The binder covered a patch of strands and loops on an S24 family peptidase from Neisseriaceae, where prolines, aromatic rings and other nonpolar side chains lay among charged residues. It was an antibody Fv, numbered here sequentially along each chain. All structures and outcomes were computed, with predicted complexes judged at their interface, and none was measured.

Target sequence: MKRPCILKRIKNRNSMEPTISSKDTLLVDTSKTNPRDSQIYVIRSSDVLWVKRIQRQIDGSLLLISDNSTYPPMPLTLAEHPDIQIIGQVVQVSKDLN

Starting design: VH: QVQLVQSGAEVKKPGSSVKVSCKASGGGFEYHYLIWVRQAPGQGLEWMGRILPELNAINYAQKFQGRVTITADKSTTTAYMELSSLRSEDTAVYYCARDRYRDGDRIIEDWGQGTLVTVSS VL: DIQMTQSPSTLSASVGDRVTITCRASQSISNRLAWYQQKPGKAPKLLIYKADTLQSGVPSRFSGSGSGTEFTLTISSLQPDDFATYYCQQSLRAPHTFGQGTKLEIK

The predicted pose of the binder on its target:
């Protein structure tokens, strides 16, 4: 069975620098929607996509972490936001050298 | 240094709406929850709702569900709280505040100056 | 919603007294409890978070304790500047409800 992966380019400015640049293409495994600590995920709210590193917290909430440390972490309790979904895990980043 | 500056006092008639603004300066507007809390004269604090502007993640207290709308404009770093179908019981000082993540919890350090909304015939 | 109940509603005390204010949650909130001080015409000021952690710049005469459903704020030796209204707030789940307040008055 093939892994359900999609390619995405996501405009999150430099929030994931140096790991992901804004022009990079992401390979997203859409079968991985239950977040694991320290992994990178694509998150949808309505029609907009974000890329964040996720840390699970003891109270069942998630901490959304930008790899660029100038961006503060954002706590989020998914159960409170049915309009927000984890689309999948970023498993590969392809650099755009332009 | 975070500063939250709110719009001025308003006098409203029952049945109308009010929209209070909260302008943030000092950076980080998109990445922190901004909350709205009100306080009727001589009464306690009442949590109304919050927004995380980056994700447009919004929560409302059930008491205000259907009457309150919280929005944020990232380009002007301004949040808005609109309360409709006003009643005399809605007379209060309305605060915006920044709700920060700290050490596994959420705390409120930065408050706006408050906006008095008076609802009278 | 998690209900927060403070007691007493009003407390009269003298400078130098030890005072204790209690806050009860309708369900366990672990240590997700903050205490605020508010003076007339001013926004609330954070004193304590995570039940027992003192906010920077707050005098050490303030302390907090408790977990689960029962919490206390203690002022070990009351000063004139401490006459104010005090609120607890739970931060575990939205809505992040406040207690009804405790007014601390000069005797």
């Amino acid at each position: 069975m093939k892994r359900p992966c999609i390619l995405k380019r996501i405009k999150n400015r430099n929030s994931m620098e140096p790991t992901i640049s804004s022009k990079d293409t992401l390979l997203v495994d859409t079968s991985k929607t239950n977040p694991r600590d320290s992994q990178i995920y694509v998150i949808r709210s309505s029609d907009v996509l974000w890329v964040k590193r996720i840390q699970r917290q003891i109270d069942g909430s998630l901490l959304l972490i930008s790899d660029n440390s100038t961006y503060p972490p954002m706590p989020l309790t998914l159960a409170e936001h049915p309009d927000i979904q984890i689309i999948g895990q970023v498993v590969q980043v392809s650099k755009d050298l332009n | 240094q975070v500063q939250l500056v709110q719009s001025g006092a308003e006098v409203k008639k029952p049945g109308s709406s009010v929209k209070v603004s909260c302008k943030a300066s000092g950076g980080g507007f998109e990445y922190h929850y901004l909350i709205w809390v009100r306080q009727a004269p001589g009464q306690g604090l009442e949590w109304m709702g919050r927004i995380l502007p980056e994700l447009n993640a919004i929560n409302y207290a059930q008491k205000f569900q259907g009457r309150v709308t919280i929005t944020a404009d990232k380009s002007t770093t301004t949040a808005y709280m609109e309360l409709s179908s006003l009643r005399s019981e809605d007379t209060a000082v309305y605060y915006c505040a920044r709700d920060r993540y700290r050490d596994g919890d959420r705390i409120i350090e930065d408050w706006g100056q408050g906006t008095l909304v008076t609802v009278s015939s | 919603d998690i209900q927060m109940t403070q007691s007493p509603s009003t407390l009269s005390a003298s400078v130098g007294d030890r005072v204790t204010i209690t806050c009860r949650a309708s369900q366990s909130i672990s240590n997700r409890l903050a205490w605020y001080q508010q003076k007339p015409g001013k926004a609330p000021k954070l004193l304590i978070y995570k039940a027992d952690t003192l906010q920077s710049g707050v005098p050490s005469r303030f302390s907090g304790s408790g977990s689960g459903t029962e919490f206390t704020l203690t002022i070990s030796s009351l000063q004139p500047d401490d006459f104010a209204t005090y609120y607890c707030q739970q931060s575990l789940r939205a809505p992040h409800t406040f207690g009804q307040g405790t007014k601390l008055e000069i005797k």

Initially, CDR-H1 lay along the target's Tyr71 to Pro75, CDR-H2 reached Trp50, Met74, Glu80 and His81, and CDR-H3 met Gln57, Leu63, Pro73 and Pro75. Light-chain Arg32 formed a salt bridge with the target's Asp59.

## Round 1: heavy-chain I58T

The I58T mutation in CDR-H2 ranked worse than the starting design, which remained the working design. Isoleucine and threonine both only grazed the target's His81, so the contacts did not explain the loss.

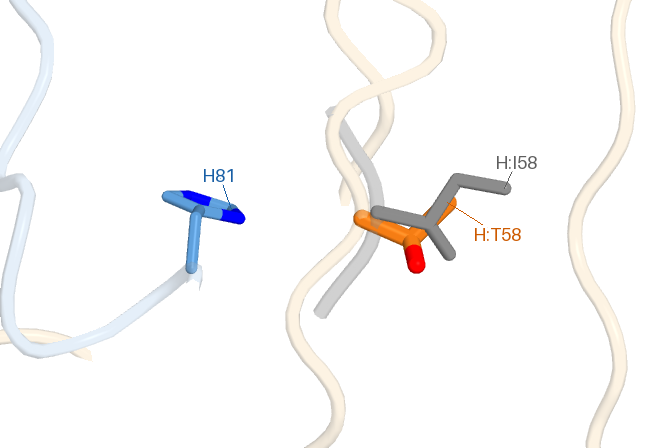
Heavy-chain I58T beside target His81, with the old side chain gray, the new one orange and target residues blue. Dashes in these pictures mark polar contacts in a single prediction; the discussion ignores those that don't recur across predictions.

## Round 2: heavy-chain R106L

R106L in CDR-H3 was predicted to bind better and became the working design. Both side chains packed against the target's Pro75. Leucine probably suited that nonpolar ring because it covered it without bringing along an unpaired charge. The gain came although heavy-chain Glu54 lost its hydrogen bond to the target's Trp50.

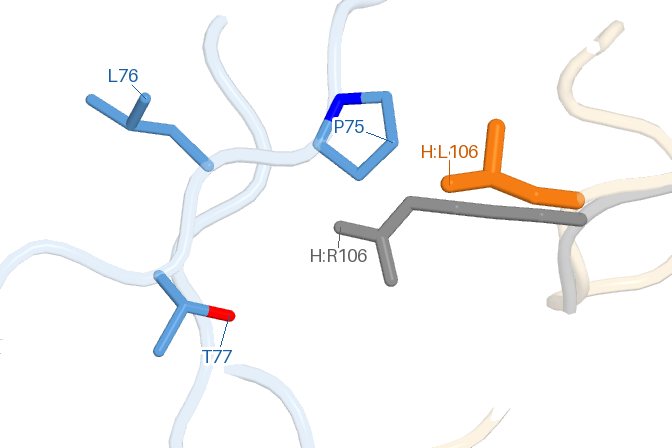
Heavy-chain R106L with target Pro75, Leu76 and Thr77.

## Round 3: heavy-chain L55V

With L55V in CDR-H2, the ranking was essentially unchanged, and leucine stayed. Valine preserved the backbone hydrogen bond to the target's Ser45 and the packing on Trp50 and Leu64, suggesting that a smaller aliphatic side chain sufficed.

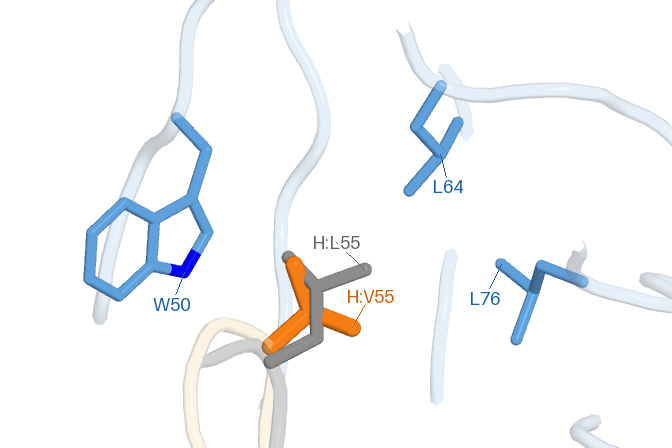
Heavy-chain L55V with target Trp50, Leu64 and Leu76.

## Round 4: heavy-chain L52D + L55F

This CDR-H2 pair ranked far worse and was dropped. The leucines had rested on the target's Met74, Trp50 and Leu64, but the variant could not be placed reliably, leaving its contacts unknown. A charge against methionine or an oversized ring could each have been responsible.

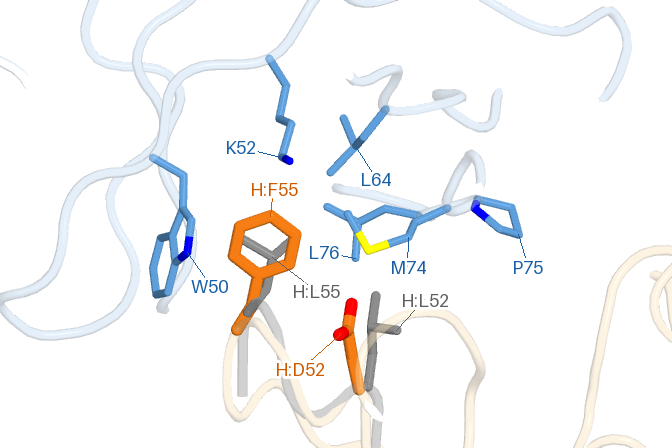
Heavy-chain L52D + L55F, laid onto the earlier design's pose, near target Trp50, Leu64 and Met74.

## Round 5: heavy-chain Y101Q

Y101Q in CDR-H3 was expected to hurt binding and was not kept. Glutamine still lay against the target's Leu63 and Pro75, but lacked tyrosine's hydrogen bond to Gln57 and its packing on Pro73. New contacts, from the heavy-chain Gly104 backbone to Gln57 and from light-chain Leu92 to Asp59, apparently could not replace the broad ring and its hydroxyl.

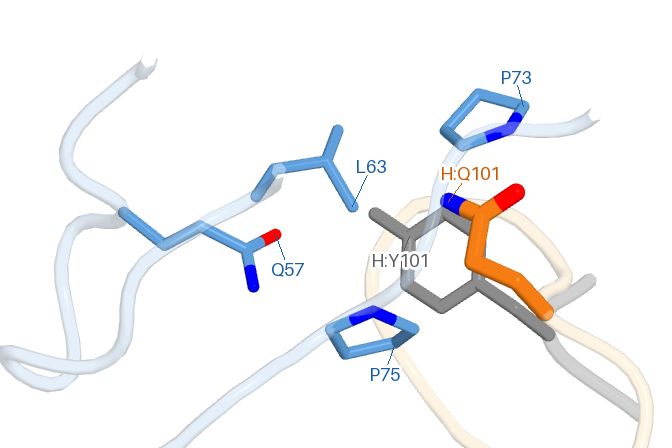
Heavy-chain Y101Q with target Gln57, Leu63, Pro73 and Pro75.

## Round 6: heavy-chain Y31R

The design carrying Y31R in CDR-H1 was predicted to bind worse, so tyrosine remained. Arginine retained packing on the target's Tyr71 and Pro72 but gave up Met74 and a hydrogen bond to Arg13. Its positive charge may also have sat poorly near that target arginine.

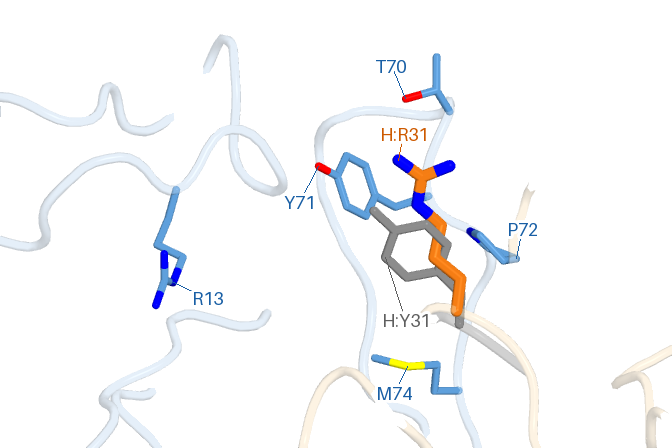
Heavy-chain Y31R with target Arg13, Tyr71, Pro72 and Met74.

## Round 7: heavy-chain E30D + light-chain A94L

Together, these mutations ranked better, and both entered the working design. Heavy-chain Asp30 kept glutamate's salt bridge to the target's Arg13 with a shorter side chain. In CDR-L3, leucine packed against the target's Glu80, which alanine had hardly reached.

Heavy-chain Tyr31 also gained a hydrogen bond to the target's Lys52, while heavy-chain Glu54 paired with Arg13 and recovered its bond to Trp50. Either the added packing or this polar network could have helped, and neither mutation was tested alone.

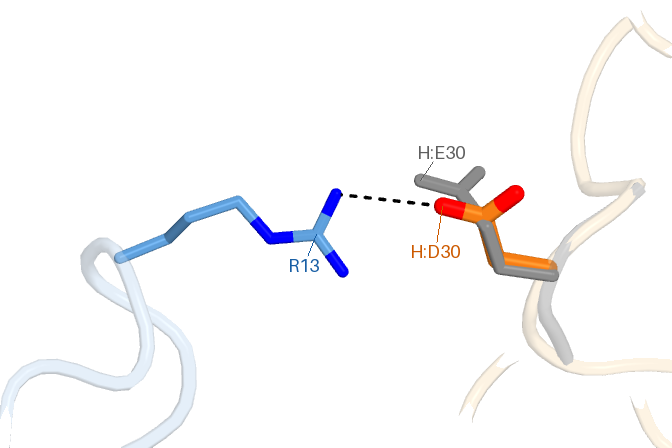
Heavy-chain E30D with target Arg13.

## Round 8: heavy-chain Y31D + G104Q

Predicted binding was far worse with Y31D + G104Q, and the pair was discarded. Aspartate packed only on the target's Pro72, losing Tyr71, Met74 and the hydrogen bond to Lys52. In CDR-H3, glutamine found no stable partner where glycine had brushed the target's Gln57.

Heavy-chain Glu54 paired with Lys52 but lost its bond to Trp50, and heavy-chain Arg50 lost its salt bridge to Glu80. The missing ring was a plausible cause, though the mutations were not separated.

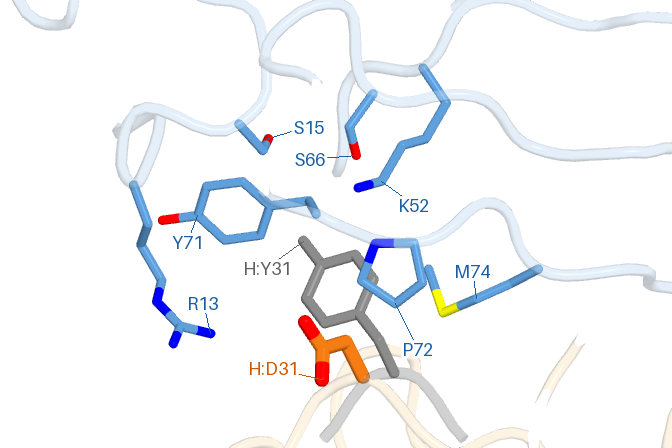
Heavy-chain Y31D with target Lys52, Tyr71, Pro72 and Met74.

## Round 9: heavy-chain G28F

G28F in CDR-H1 was expected to help binding and was carried forward. Glycine had made no lasting contact, whereas phenylalanine lay across the target's Thr70, Tyr71 and Pro72. Aromatic rings pack well against tyrosine and proline, so the gain likely came from covering more of this loop.

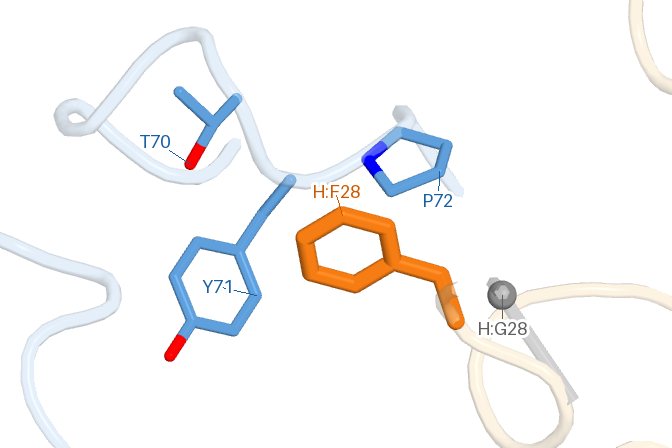
Heavy-chain G28F with target Thr70, Tyr71 and Pro72.

## Round 10: heavy-chain Y33R

Y33R in CDR-H1 ranked worse and was set aside. Arginine kept the hydrogen bond to the backbone of the target's Pro75 but no longer packed against that residue. Although heavy-chain Leu55 picked up the target's Leu76, the hydrogen bond seemed insufficient without tyrosine's ring.

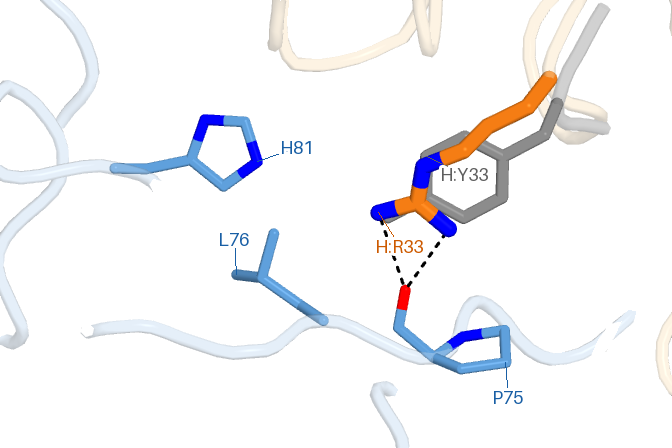
Heavy-chain Y33R with target Pro75, Leu76 and His81.

## Round 11: heavy-chain Y33M + light-chain R32N

This combination was predicted to bind far worse, leaving the working design unchanged. Methionine made no hydrogen bond to the target's Pro75 and scarcely met its ring. In CDR-L1, the shorter, neutral asparagine lost the salt bridge to the target's Asp59 and found no other partner. Both losses may have contributed.

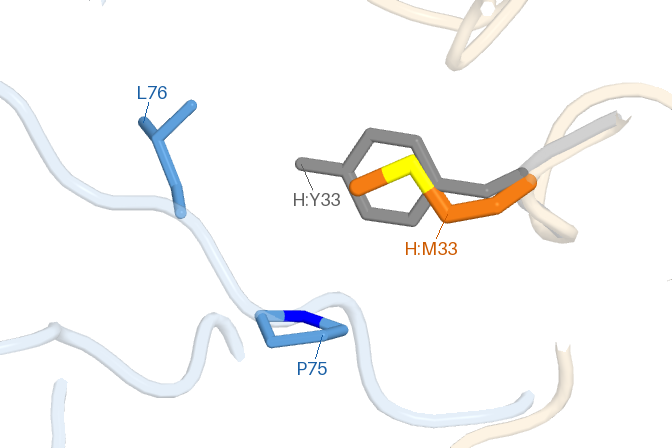
Heavy-chain Y33M with target Pro75 and Leu76.

## Round 12: heavy-chain Y31N

On its own, Y31N ranked far worse and was rejected. Tyrosine had hydrogen-bonded to the target's Lys52 and packed on Lys52, Tyr71, Pro72 and Met74, while asparagine reached only Pro72. Heavy-chain Glu54 also switched its salt bridge from Arg13 to Lys52. As with aspartate, a short polar side chain appeared unable to fill the site.

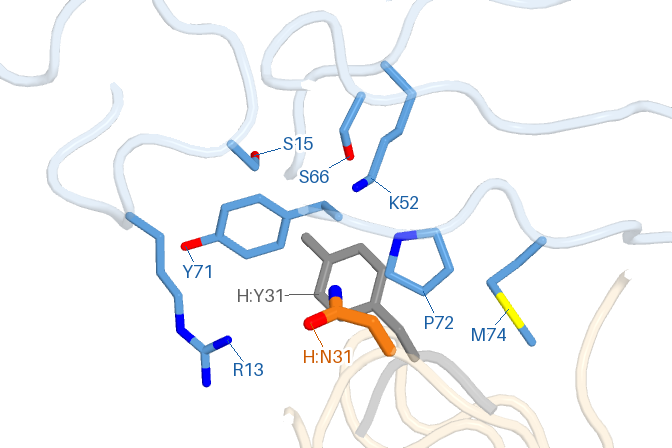
Heavy-chain Y31N with target Arg13, Lys52, Tyr71, Pro72 and Met74.

## Round 13: heavy-chain Y33V

Y33V was expected to hurt binding greatly and was not adopted. Valine packed on the target's Pro75 but could not hydrogen-bond to its backbone. Heavy-chain Tyr101 lost Pro75, and both heavy-chain Arg50 and light-chain Leu94 lost Glu80. New contacts from heavy-chain Asn59 to Glu80 and light-chain Leu92 to Asp59 did not compensate. Taken with Y33R, this suggested that the position needed packing and a hydrogen bond together.

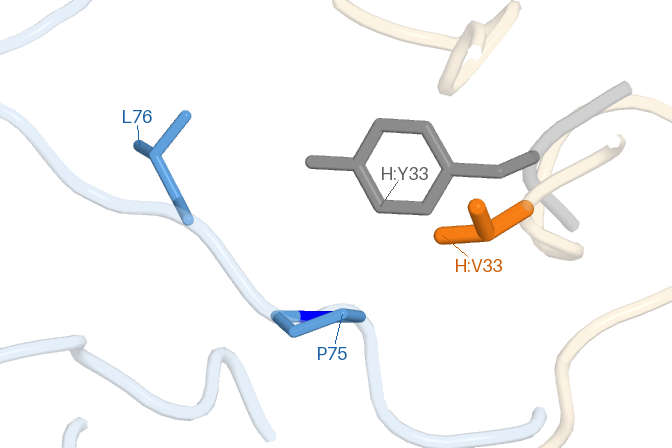
Heavy-chain Y33V with target Pro75 and Leu76.

## Round 14: heavy-chain N59E + Y101R

The two mutations ranked far worse, and neither was retained. In CDR-H2, glutamate kept asparagine's hydrogen bond to the target's His81 and added packing there. Arginine held only the target's Pro75, giving up Gln57, Leu63 and Pro73. Heavy-chain Arg50 also lost Glu80, and heavy-chain Leu106 lost Pro75. Removing tyrosine probably mattered, as with Y101Q, but glutamate's share was unknown.

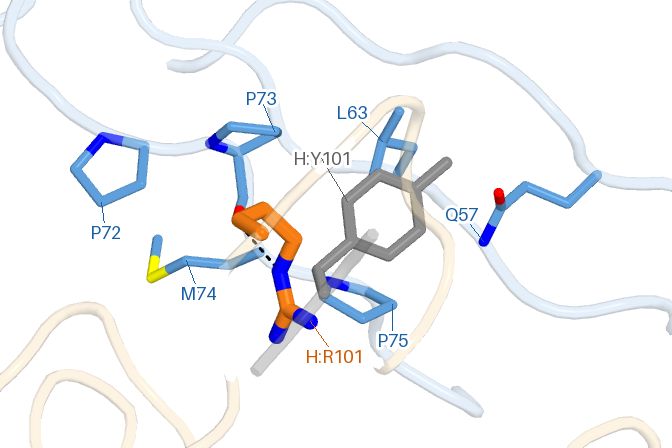
Heavy-chain Y101R with target Gln57, Leu63, Pro73 and Pro75.

## Round 15: heavy-chain L52G + L106Y

With L52G + L106Y, the design was predicted to bind far worse, so both leucines stayed. Heavy-chain Tyr106 still packed on the target's Pro75, but glycine left Met74 almost untouched. Heavy-chain Tyr31 lost Lys52 and Met74, which heavy-chain Glu54 and Tyr33 respectively picked up, and heavy-chain Leu55 gained packing on Ser45. A gap beside Met74 may have unsettled the interface, although L106Y could also have contributed.

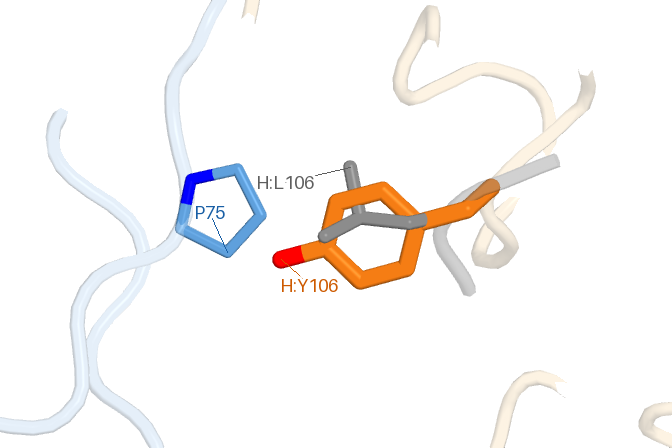
Heavy-chain L106Y with target Pro75.

## Round 16: heavy-chain G104R

G104R ranked about level with the working design, which kept glycine. A glancing contact with the target's Gln57 gave way to an equally faint one with Ile58, suggesting that this position contributed little to the interface.

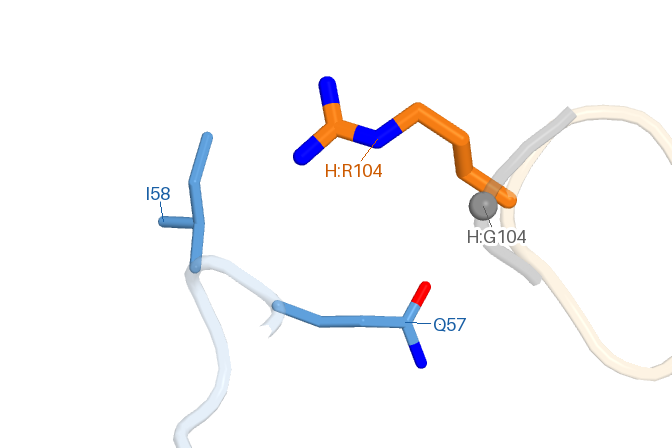
Heavy-chain G104R with target Gln57 and Ile58.

## Round 17: heavy-chain Y31L

Leucine in place of heavy-chain Tyr31 ranked worse and was not carried forward. It preserved packing on the target's Tyr71, Pro72 and Met74 but lost both the hydrogen bond and the packing with Lys52. Nonpolar bulk seemed to do part of the job, which would explain why leucine cost less than asparagine.

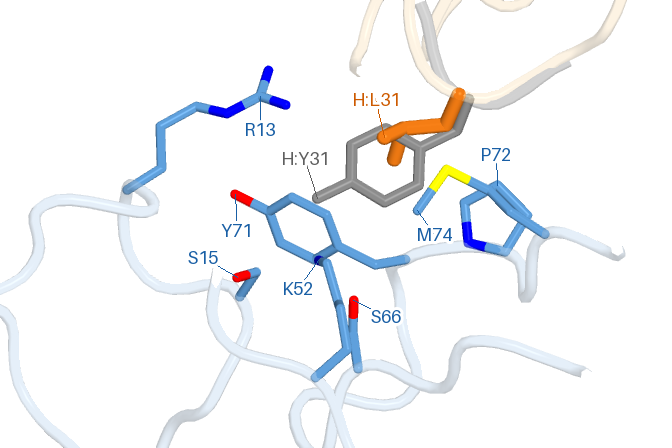
Heavy-chain Y31L with target Lys52, Tyr71, Pro72 and Met74.

## Round 18: heavy-chain F28N + L106S

F28N + L106S was expected to hurt binding and was dropped. Asparagine kept the target's Pro72 but lost Thr70 and Tyr71, and serine no longer held Pro75. Both traded nonpolar bulk for a small polar group, so lost packing was the likely cause, in unknown proportions.

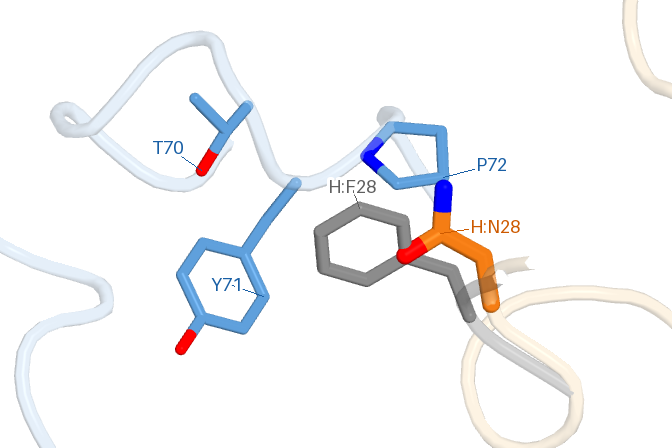
Heavy-chain F28N with target Thr70, Tyr71 and Pro72.

## What the target wanted

The best design came from round 9 and carried heavy-chain G28F + E30D + R106L with light-chain A94L. It was predicted to bind far better than the start, with a confidently modelled interface.

Final design: VH: QVQLVQSGAEVKKPGSSVKVSCKASGGFFDYHYLIWVRQAPGQGLEWMGRILPELNAINYAQKFQGRVTITADKSTTTAYMELSSLRSEDTAVYYCARDRYRDGDLIIEDWGQGTLVTVSS VL: DIQMTQSPSTLSASVGDRVTITCRASQSISNRLAWYQQKPGKAPKLLIYKADTLQSGVPSRFSGSGSGTEFTLTISSLQPDDFATYYCQQSLRLPHTFGQGTKLEIK

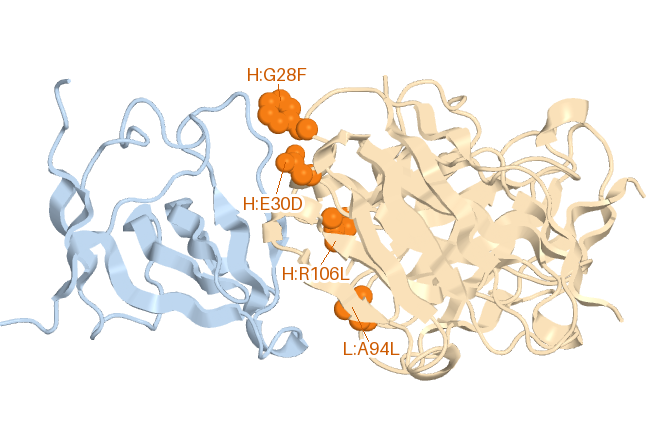
The final complex, with the target pale blue, the binder pale orange and side chains differing from the start as orange spheres.

The predictions favored aromatic and aliphatic cover over the target's Thr70 to Pro75. Heavy-chain Tyr31, Tyr33 and Tyr101 each combined ring packing with a hydrogen bond, to Lys52, the Pro75 backbone and Gln57 respectively, and every variant replacing one ranked worse. Heavy-chain Phe28 extended that cover, and leucine was preferred to arginine at heavy-chain position 106.

Heavy-chain Leu52 on Met74 looked worth keeping, though it was only changed in pairs. Heavy-chain position 55 accepted leucine or valine against Trp50, and position 104 tolerated arginine.

Around this core, the favored design matched the target's charges: heavy-chain Asp30 and Glu54 with Arg13, heavy-chain Arg50 with Glu80, and light-chain Arg32 with Asp59. Light-chain Leu94 added packing on Glu80. The predictions argued against threonine at heavy-chain position 58, against small or charged side chains in the nonpolar core, and above all against replacements that did only half of a tyrosine's job.